Nanobody substitutions against a Nodosilinea resolvase

The target was a resolvase from Nodosilinea sp. LEGE 07088, possibly a single domain of it. The starting nanobody sat on an arginine-rich helix and the loop leading into it.

Target sequence: MGATAEDAMPLLSVEAVQKYLNRSRASVYRYANTDPDLLNPPYDSTKLNPEVRRDKDDPLEFRPQEVRRFAEEVLGLHPTIQIQPPEETLTHDLMRQMLQELRAIRELLEGREME

Starting nanobody: QVQLVESGGGLVQAGGSLRLSCVVSGSTLSDYDVGWYRQAPGKQRELVAAIEIDGSLQYVDSVKGRFTISKDNAKKTVYLQMNSLKPEDTADYFCNLVSDGEKGRSVWGQGTQVTVSS

A model of the two together, with the target as the first chain:
């Protein structure tokens, strides 16, 4: 069955978490529940818990719900989490706008030729 | 190489005070989260206090009002003023820097022991 909107949201990169929390990259890495000797440490409510990785060189990723939990419970923040439309939707809108502009330019050029 | 040297630990009676220092060499303090962590025997290392790159302060609840983190960028030193010490504050205290660069590289000191007697 279909997931809720929150369940369908993509995992967040470190960069996305920086934007949601308005914090530096250093801070996000410091919050993260990582260990040099254990690839996937057990859940720790005092830290920002990433999704399971297969390799220590894989990027850290986080569920939006976990980022919100950490912000509220550990940092004491109530961030305004703005979810941007899927990139494909923004791309379609930009393409539509560009096509409209190109058509308008073409019409002006064709009008000049009839003159 | 970035290196951290903690000092200022020792034995102190409950209610007393200590000031920990962490001298950083091989880098400036800019562009790092700086912090103090502690680890008691049989427990996980926990954050005590941090100064984030943007100046935000973070303290664990058990030390709020008693401990103060500060830094001196010119001296490349991070401090932890610990007042009203309690036996439960007994632990190894570690200085930590986390880089704002890719992967958030972390540097740790060797630690300084604080023992609070009742």
């Amino acid at each position: 069955m279909g997931a809720t909107a929150e369940d369908a949201m993509p995992l967040l990169s470190v960069e996305a978490v920086q934007k949601y929390l308005n914090r530096s990259r250093a801070s996000v890495y410091r919050y993260a529940n990582t260990d040099p000797d254990l690839l996937n440490p057990p859940y720790d409510s005092t830290k920002l818990n990433p999704e399971v990785r297969r390799d220590k060189d894989d990027p850290l990723e986080f569920r939006p719900q976990e980022v919100r939990r950490f912000a509220e419970e550990v940092l004491g923040l109530h961030p305004t989490i703005q979810i941007q439309p899927p990139e494909e939707t923004l791309t379609h809108d930009l393409m539509r706008q560009m096509l409209q502009e190109l058509r308008a330019i073409r019409e002006l050029l064709e009008g000049r030729e009839m003159e | 190489q970035v290196q951290l040297v903690e000092s200022g630990g020792g034995l102190v009676q409950a209610g007393g005070s200590l000031r920990l220092s962490c001298v950083v060499s091989g880098s400036t303090l800019s562009d790092y989260d700086v912090g103090w962590y502690r680890q008691a025997p049989g427990k996980q290392r926990e954050l005590v206090a941090a100064i984030e790159i943007d100046g935000s302060l973070q303290y664990v609840d058990s030390v709020k009002g008693r401990f103060t983190i500060s830094k001196d960028n010119a001296k490349k030193t991070v401090y932890l003023q610990m007042n009203s010490l309690k036996p439960e504050d007994t632990a190894d205290y570690f200085c930590n820097l986390v880089s704002d660069g890719e992967k958030g590289r972390s540097v740790w000191g060797q630690g300084t022991q604080v023992t609070v007697s009742s």

Every structure and binding effect here was computed by a predictive model, and none was measured. Binder D33, E52 and Q58 surrounded target R30, with E52 also pairing with target R23, while binder D100 hydrogen-bonded to the backbone of target R25 and A26. All substitutions were in the binder, each variant being built on the best design so far, the template.

The first variant, A50G/S56G/G104S, changed residues that only grazed target R30, R23 and Y29, respectively. It was predicted to be strongly deleterious, and no reliable complex emerged. Such light contacts do not explain the loss, though moving glycines around may have altered the loops.

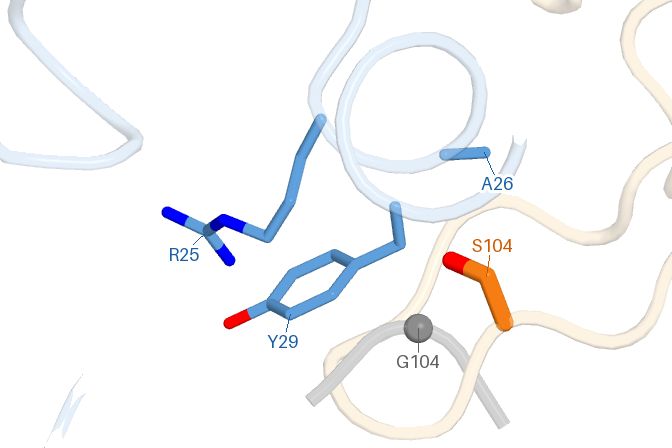
G104S near target R25, A26 and Y29, with the old side chain gray, the new one orange and target residues blue. Throughout, dashed lines are the polar contacts of just the one model drawn; the text follows the consensus of the predictions, so the two can differ.

Q58E/G101D replaced a hydrogen-bond partner of target R30 and a CDR3 glycine that brushed target R25 and Y29. Computed binding went down sharply, leaving the nanobody's placement uncertain. Extra negative charge was apparently not enough to suit this basic surface.

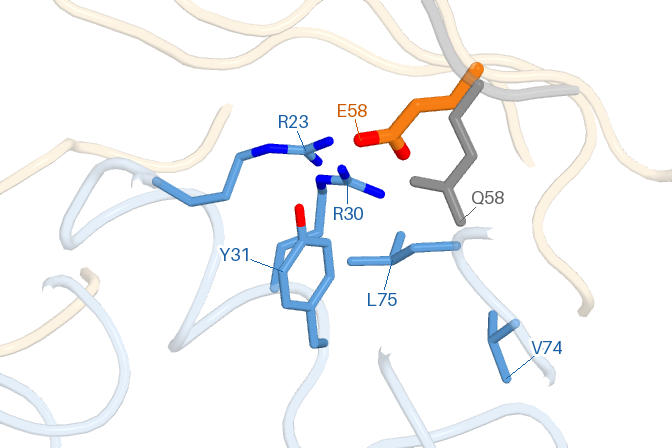
Q58E overlaid on the template pose, near target R23, R30 and Y31.

In V98E/S99D, the original valine lay against target A26 and R30, and the serine skimmed A26. The pair was expected to reduce affinity greatly and gave no credible binding mode. Burying carboxylates beside an alanine was probably costly.

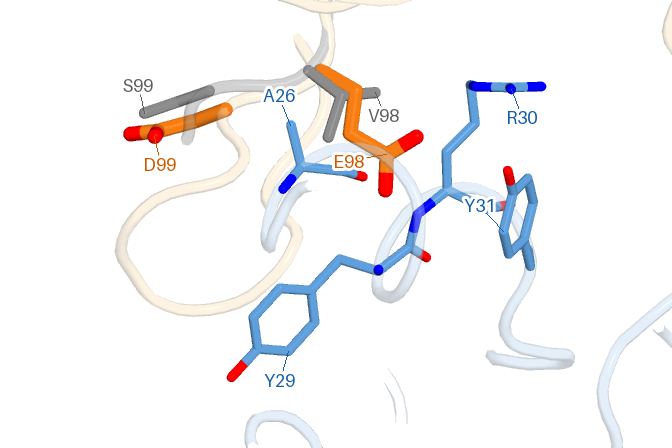
V98E/S99D on the template pose, beside target A26, Y29 and R30.

S56G/Q58W altered two CDR2 residues, one just reaching target R23, the other hydrogen-bonded to target R30. It was predicted to be highly deleterious, with no dependable pose. Tryptophan lacks glutamine's acceptor oxygen, a possible cause, although the glycine could also have contributed.

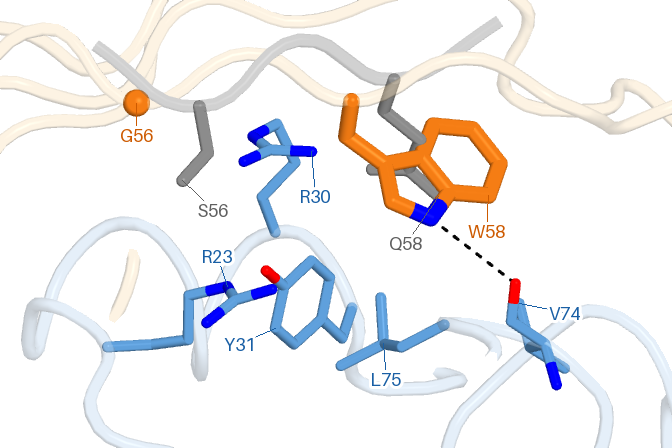
S56G/Q58W with target R23, R30, V74 and L75.

D33N/I53L/K103F involved the CDR1 aspartate that salt-bridged target R30 and hydrogen-bonded to target S27, the isoleucine resting on target S24, and a lysine grazing target Y29 and D57. Computed binding fell steeply, and the complex could not be modelled confidently. Neutralizing the aspartate was a plausible cause.

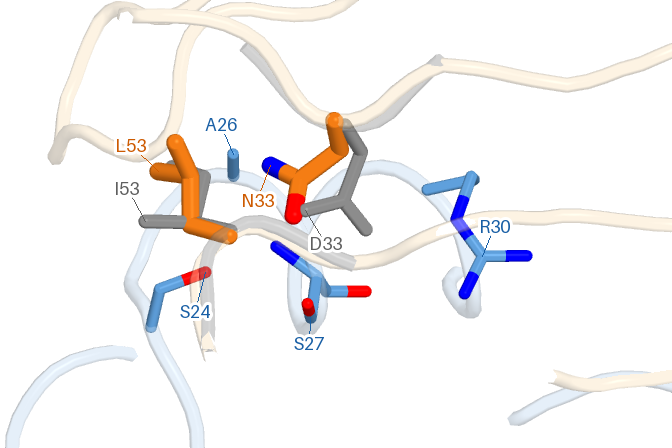
D33N/I53L on the template pose, facing target S24, S27 and R30.

In S56N/D100E/E102V, binder S56 and E102 had lightly touched target R23 and R25, respectively, while D100 held the backbone of target R25 and A26. The combination was predicted to be beneficial and became the template. N56 now packed against target R23, E100 kept hydrogen bonds to both backbone positions and lay along target R25, and V102 had no consistent partner. Closer packing on the arginines may have helped, but no single substitution could be credited.

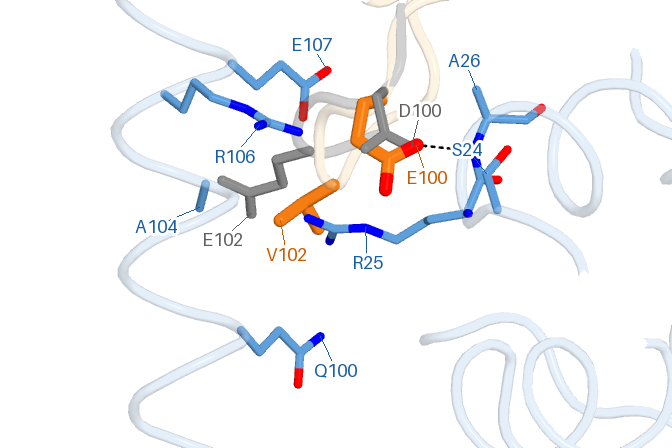
D100E/E102V near target R25, A26, A104 and E107, with the old binder overlaid on the new pose.

G101W/V107I changed the glycine that brushed target R25 and Y29 and a valine with no stable target contact. It was expected to enhance affinity, and both substitutions were carried forward. W101 lay on Q100, R103 and A104 of a second target helix, and binder Y32 and S99 gained hydrogen bonds to target E107. The broad indole probably helped seat the binder on that helix, though an indirect effect of I107 could not be excluded.

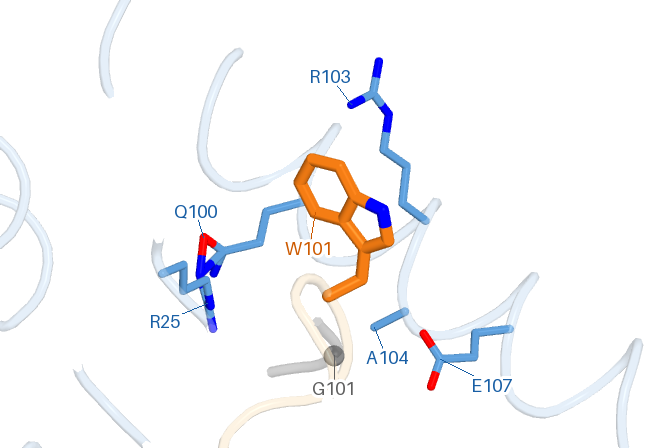
G101W with target R25, Q100, R103, A104 and E107.

On this template, Y32N/I53Q replaced the tyrosine bonded to and resting on target E107, and the isoleucine against target S24. Computed binding went far down. Q53 still met S24, but N32 made no lasting contact, and binder S99 and E100 lost their hydrogen bonds. Asparagine was probably too short to stand in for tyrosine.

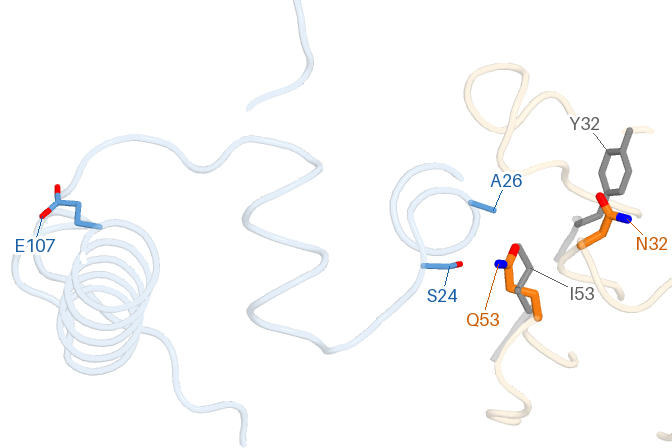
Y32N/I53Q beside target S24, A26 and E107.

V98I/S99A enlarged the residue against target A26 and R30 and removed a hydroxyl bonded to target E107. A large reduction in affinity was expected. I98 kept the valine's partners, but the binder shifted, separating Y32 from target E107 and W101 from target R103. Either the missing hydrogen bond or the added bulk could have unseated it.

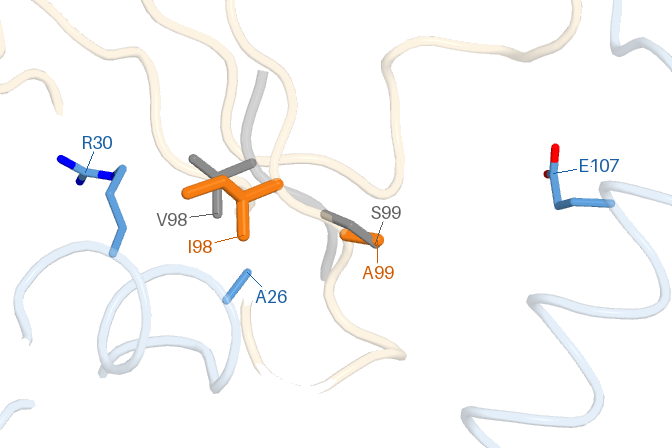
V98I/S99A with target A26, R30 and E107.

In A50Y/R105L, the alanine had skimmed target R30, while the arginine salt-bridged target E107 and leaned on target L108. The variant was predicted to be severely deleterious. L105 had no stable contact, Y50 made only glancing ones, and in a shifted pose binder D33 bonded to target S24 instead of S27. Both the lost charge and crowding by tyrosine were plausible causes.

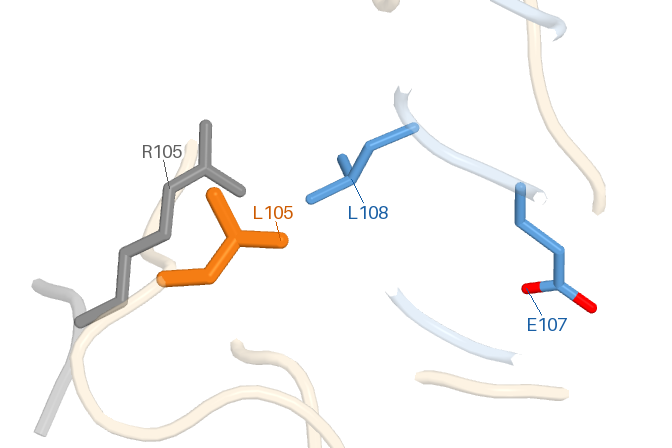
R105L next to target E107 and L108.

Y32F/I53K/S99D changed two hydrogen-bond donors to target E107, along with the residue on target S24. Computed binding dropped heavily, with no convincing complex. Phenylalanine lacks the hydroxyl, aspartate would likely repel E107, and lysine may have been unwelcome near the target's arginines.

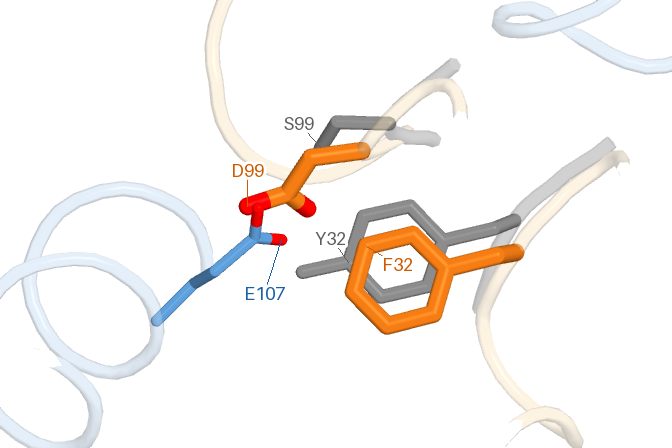
Y32F/S99D on the template pose, around target E107.

G26Q/Y32S/E52D replaced a glycine without a regular partner, the tyrosine on target E107, and the glutamate engaging target R23, R30 and Y31. It was expected to reduce affinity substantially. D52 kept only the R23 salt bridge, neither Q26 nor S32 held the target, and binder S99 and V102 lost contacts with the second helix. The shorter side chains at 32 and 52 seemed to lack the reach.

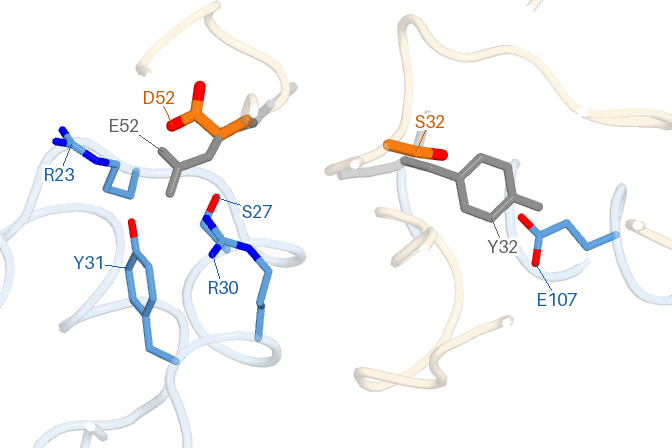
Y32S/E52D with target R23, R30, Y31 and E107.

D33G/I53F/R105L exchanged salt-bridge partners of target R30 and E107 and the isoleucine on target S24. The set was predicted to be strongly deleterious, and no trustworthy pose was found. Losing a charge pair on each helix was the likeliest reason.

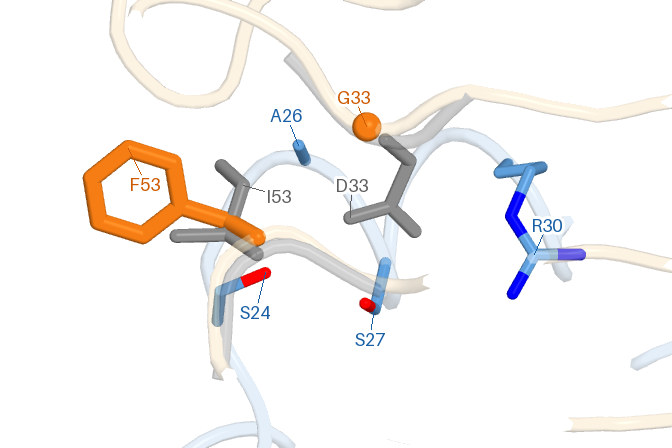
D33G/I53F on the template pose, near target S24, S27 and R30.

A50S/G104P returned to residues that only brushed target R30 and Y29. Computed binding went down steeply, without a well-defined complex. The contacts offered little explanation, though proline may have prevented a CDR3 conformation that glycine allowed.

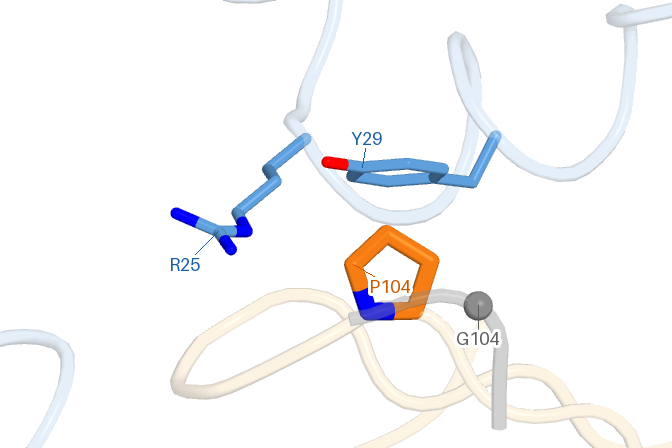
G104P on the template pose, beside target R25 and Y29.

In I53L/E100S/K103T, the old residues had contacted target S24, the backbone of target R25 and A26, and target Y29, respectively. Affinity was expected to fall greatly, and the binder could not be placed reliably. Serine probably could not replace a carboxylate at the start of a helix, where backbone amides are exposed.

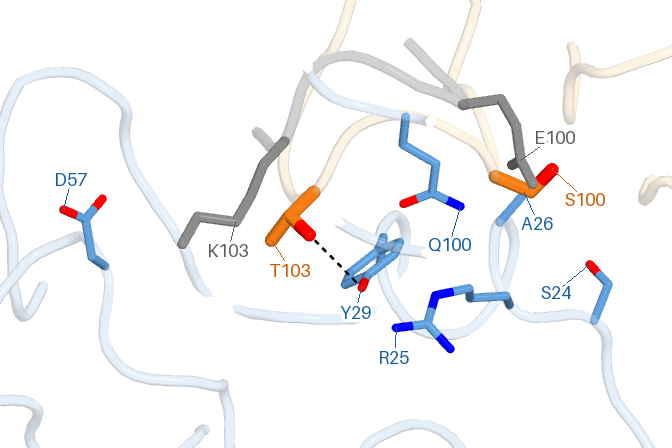
E100S/K103T with target R25, A26 and Y29.

W101M/V102M/K103E altered the CDR3 tip. In the template, W101 covered target Q100, R103 and A104, V102 lay on target A104, E107 and L108, and K103 rested on target Y29. The variant was predicted to be deleterious. E103 still met Y29, but neither methionine settled on the target, and binder Y32 and S99 released target E107. Flexible side chains may have fitted that helix less well than a ring and a branched residue.

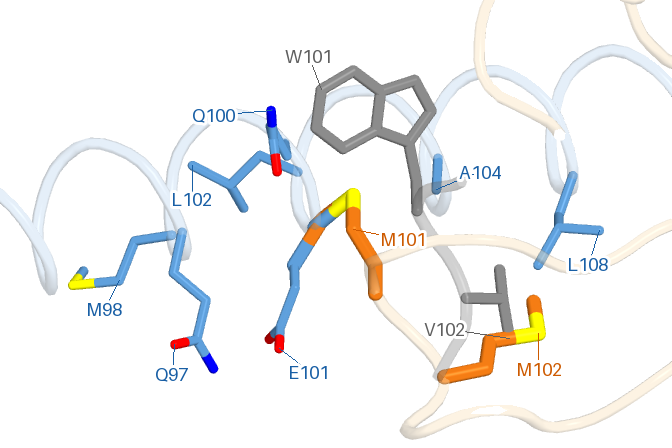
W101M/V102M near target Q100, A104 and L108.

G26D/E100D changed a CDR1 glycine with no persistent contact and restored aspartate at the backbone of target R25 and A26. Computed binding went down. D26 found no partner, and D100 kept the backbone hydrogen bonds, but packing on R25 disappeared, as did the bonds from binder Y32 and S99 to target E107. Glutamate's extra length may have let the binder engage both helices, although G26D confounded the comparison.

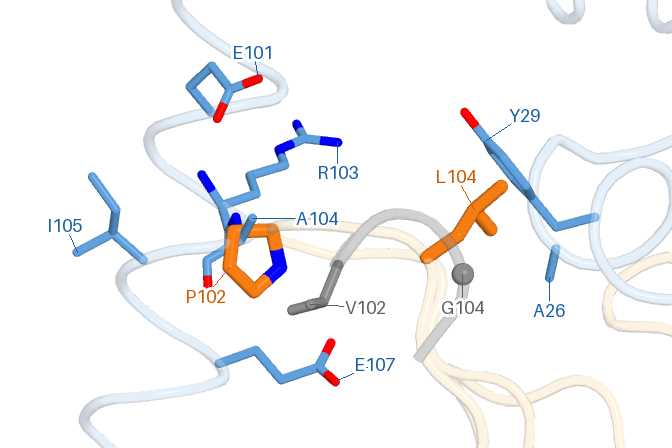
Binder V102P/G104L on the template pose, near target Y29, A104 and E107.

That comparison came just after V102P/G104L, which, on the same template, replaced the valine on target A104, E107 and L108 and the glycine grazing target Y29. This pair was expected to reduce affinity severely and yielded no reliable pose. Both substitutions restrict the backbone and may have distorted CDR3, whereas the subsequent E100D only shortened one of its side chains.

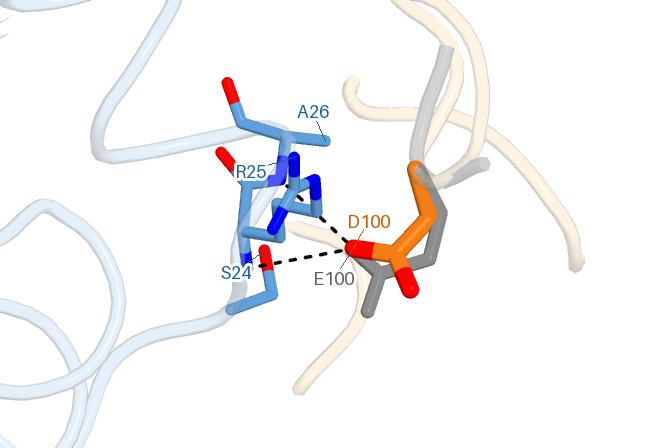
E100D beside target S24, R25 and A26.

D33N/D54E changed the aspartate held by target S27 and R30 and another that skimmed target N22, R23 and S24. It was predicted to be highly deleterious, with no credible complex. Every variant lacking D33 fared this way, suggesting that its charge mattered, though it was never changed alone.

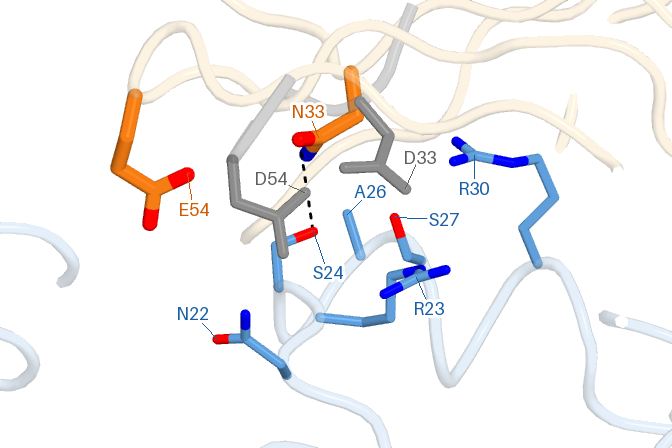
D33N/D54E with target N22, R23, S24, S27 and R30.

The best design was S56N/D100E/G101W/E102V/V107I. Its computed binding was far above the starting nanobody's, and its interface was predicted with moderate confidence.

Final sequence: QVQLVESGGGLVQAGGSLRLSCVVSGSTLSDYDVGWYRQAPGKQRELVAAIEIDGNLQYVDSVKGRFTISKDNAKKTVYLQMNSLKPEDTADYFCNLVSEWVKGRSIWGQGTQVTVSS

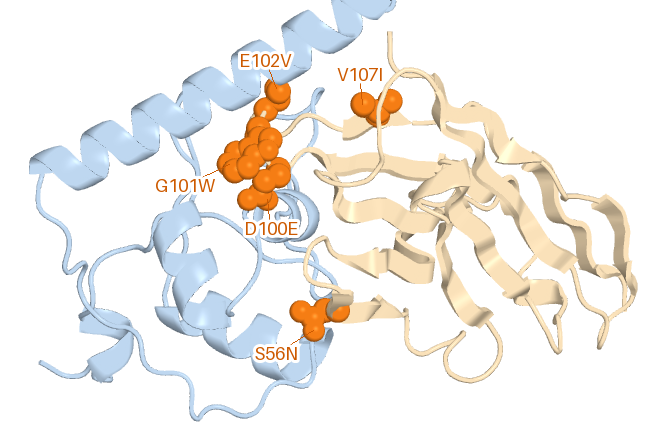
The final complex, with the target pale blue, the binder pale orange and side chains differing from the start as orange spheres.

The predictions favored a binder spanning both target helices. At the arginine-rich site, they favored precisely placed acids and acceptors: binder D33, E52 and Q58 around target R30, and E100 at the backbone of target R25 and A26. Binder I53, V98 and K103 supplied aliphatic packing alongside. On the second helix, they favored a large aromatic at binder 101, a compact hydrophobic residue at 102, and the hydroxyls of Y32 and S99 with the positive charge of R105 around target E107. They disfavored variants that shortened or neutralized these polar partners, put acids at 58, 98 or 99, or replaced A50 or G104. Because substitutions always came in groups, each single-position preference remained an inference.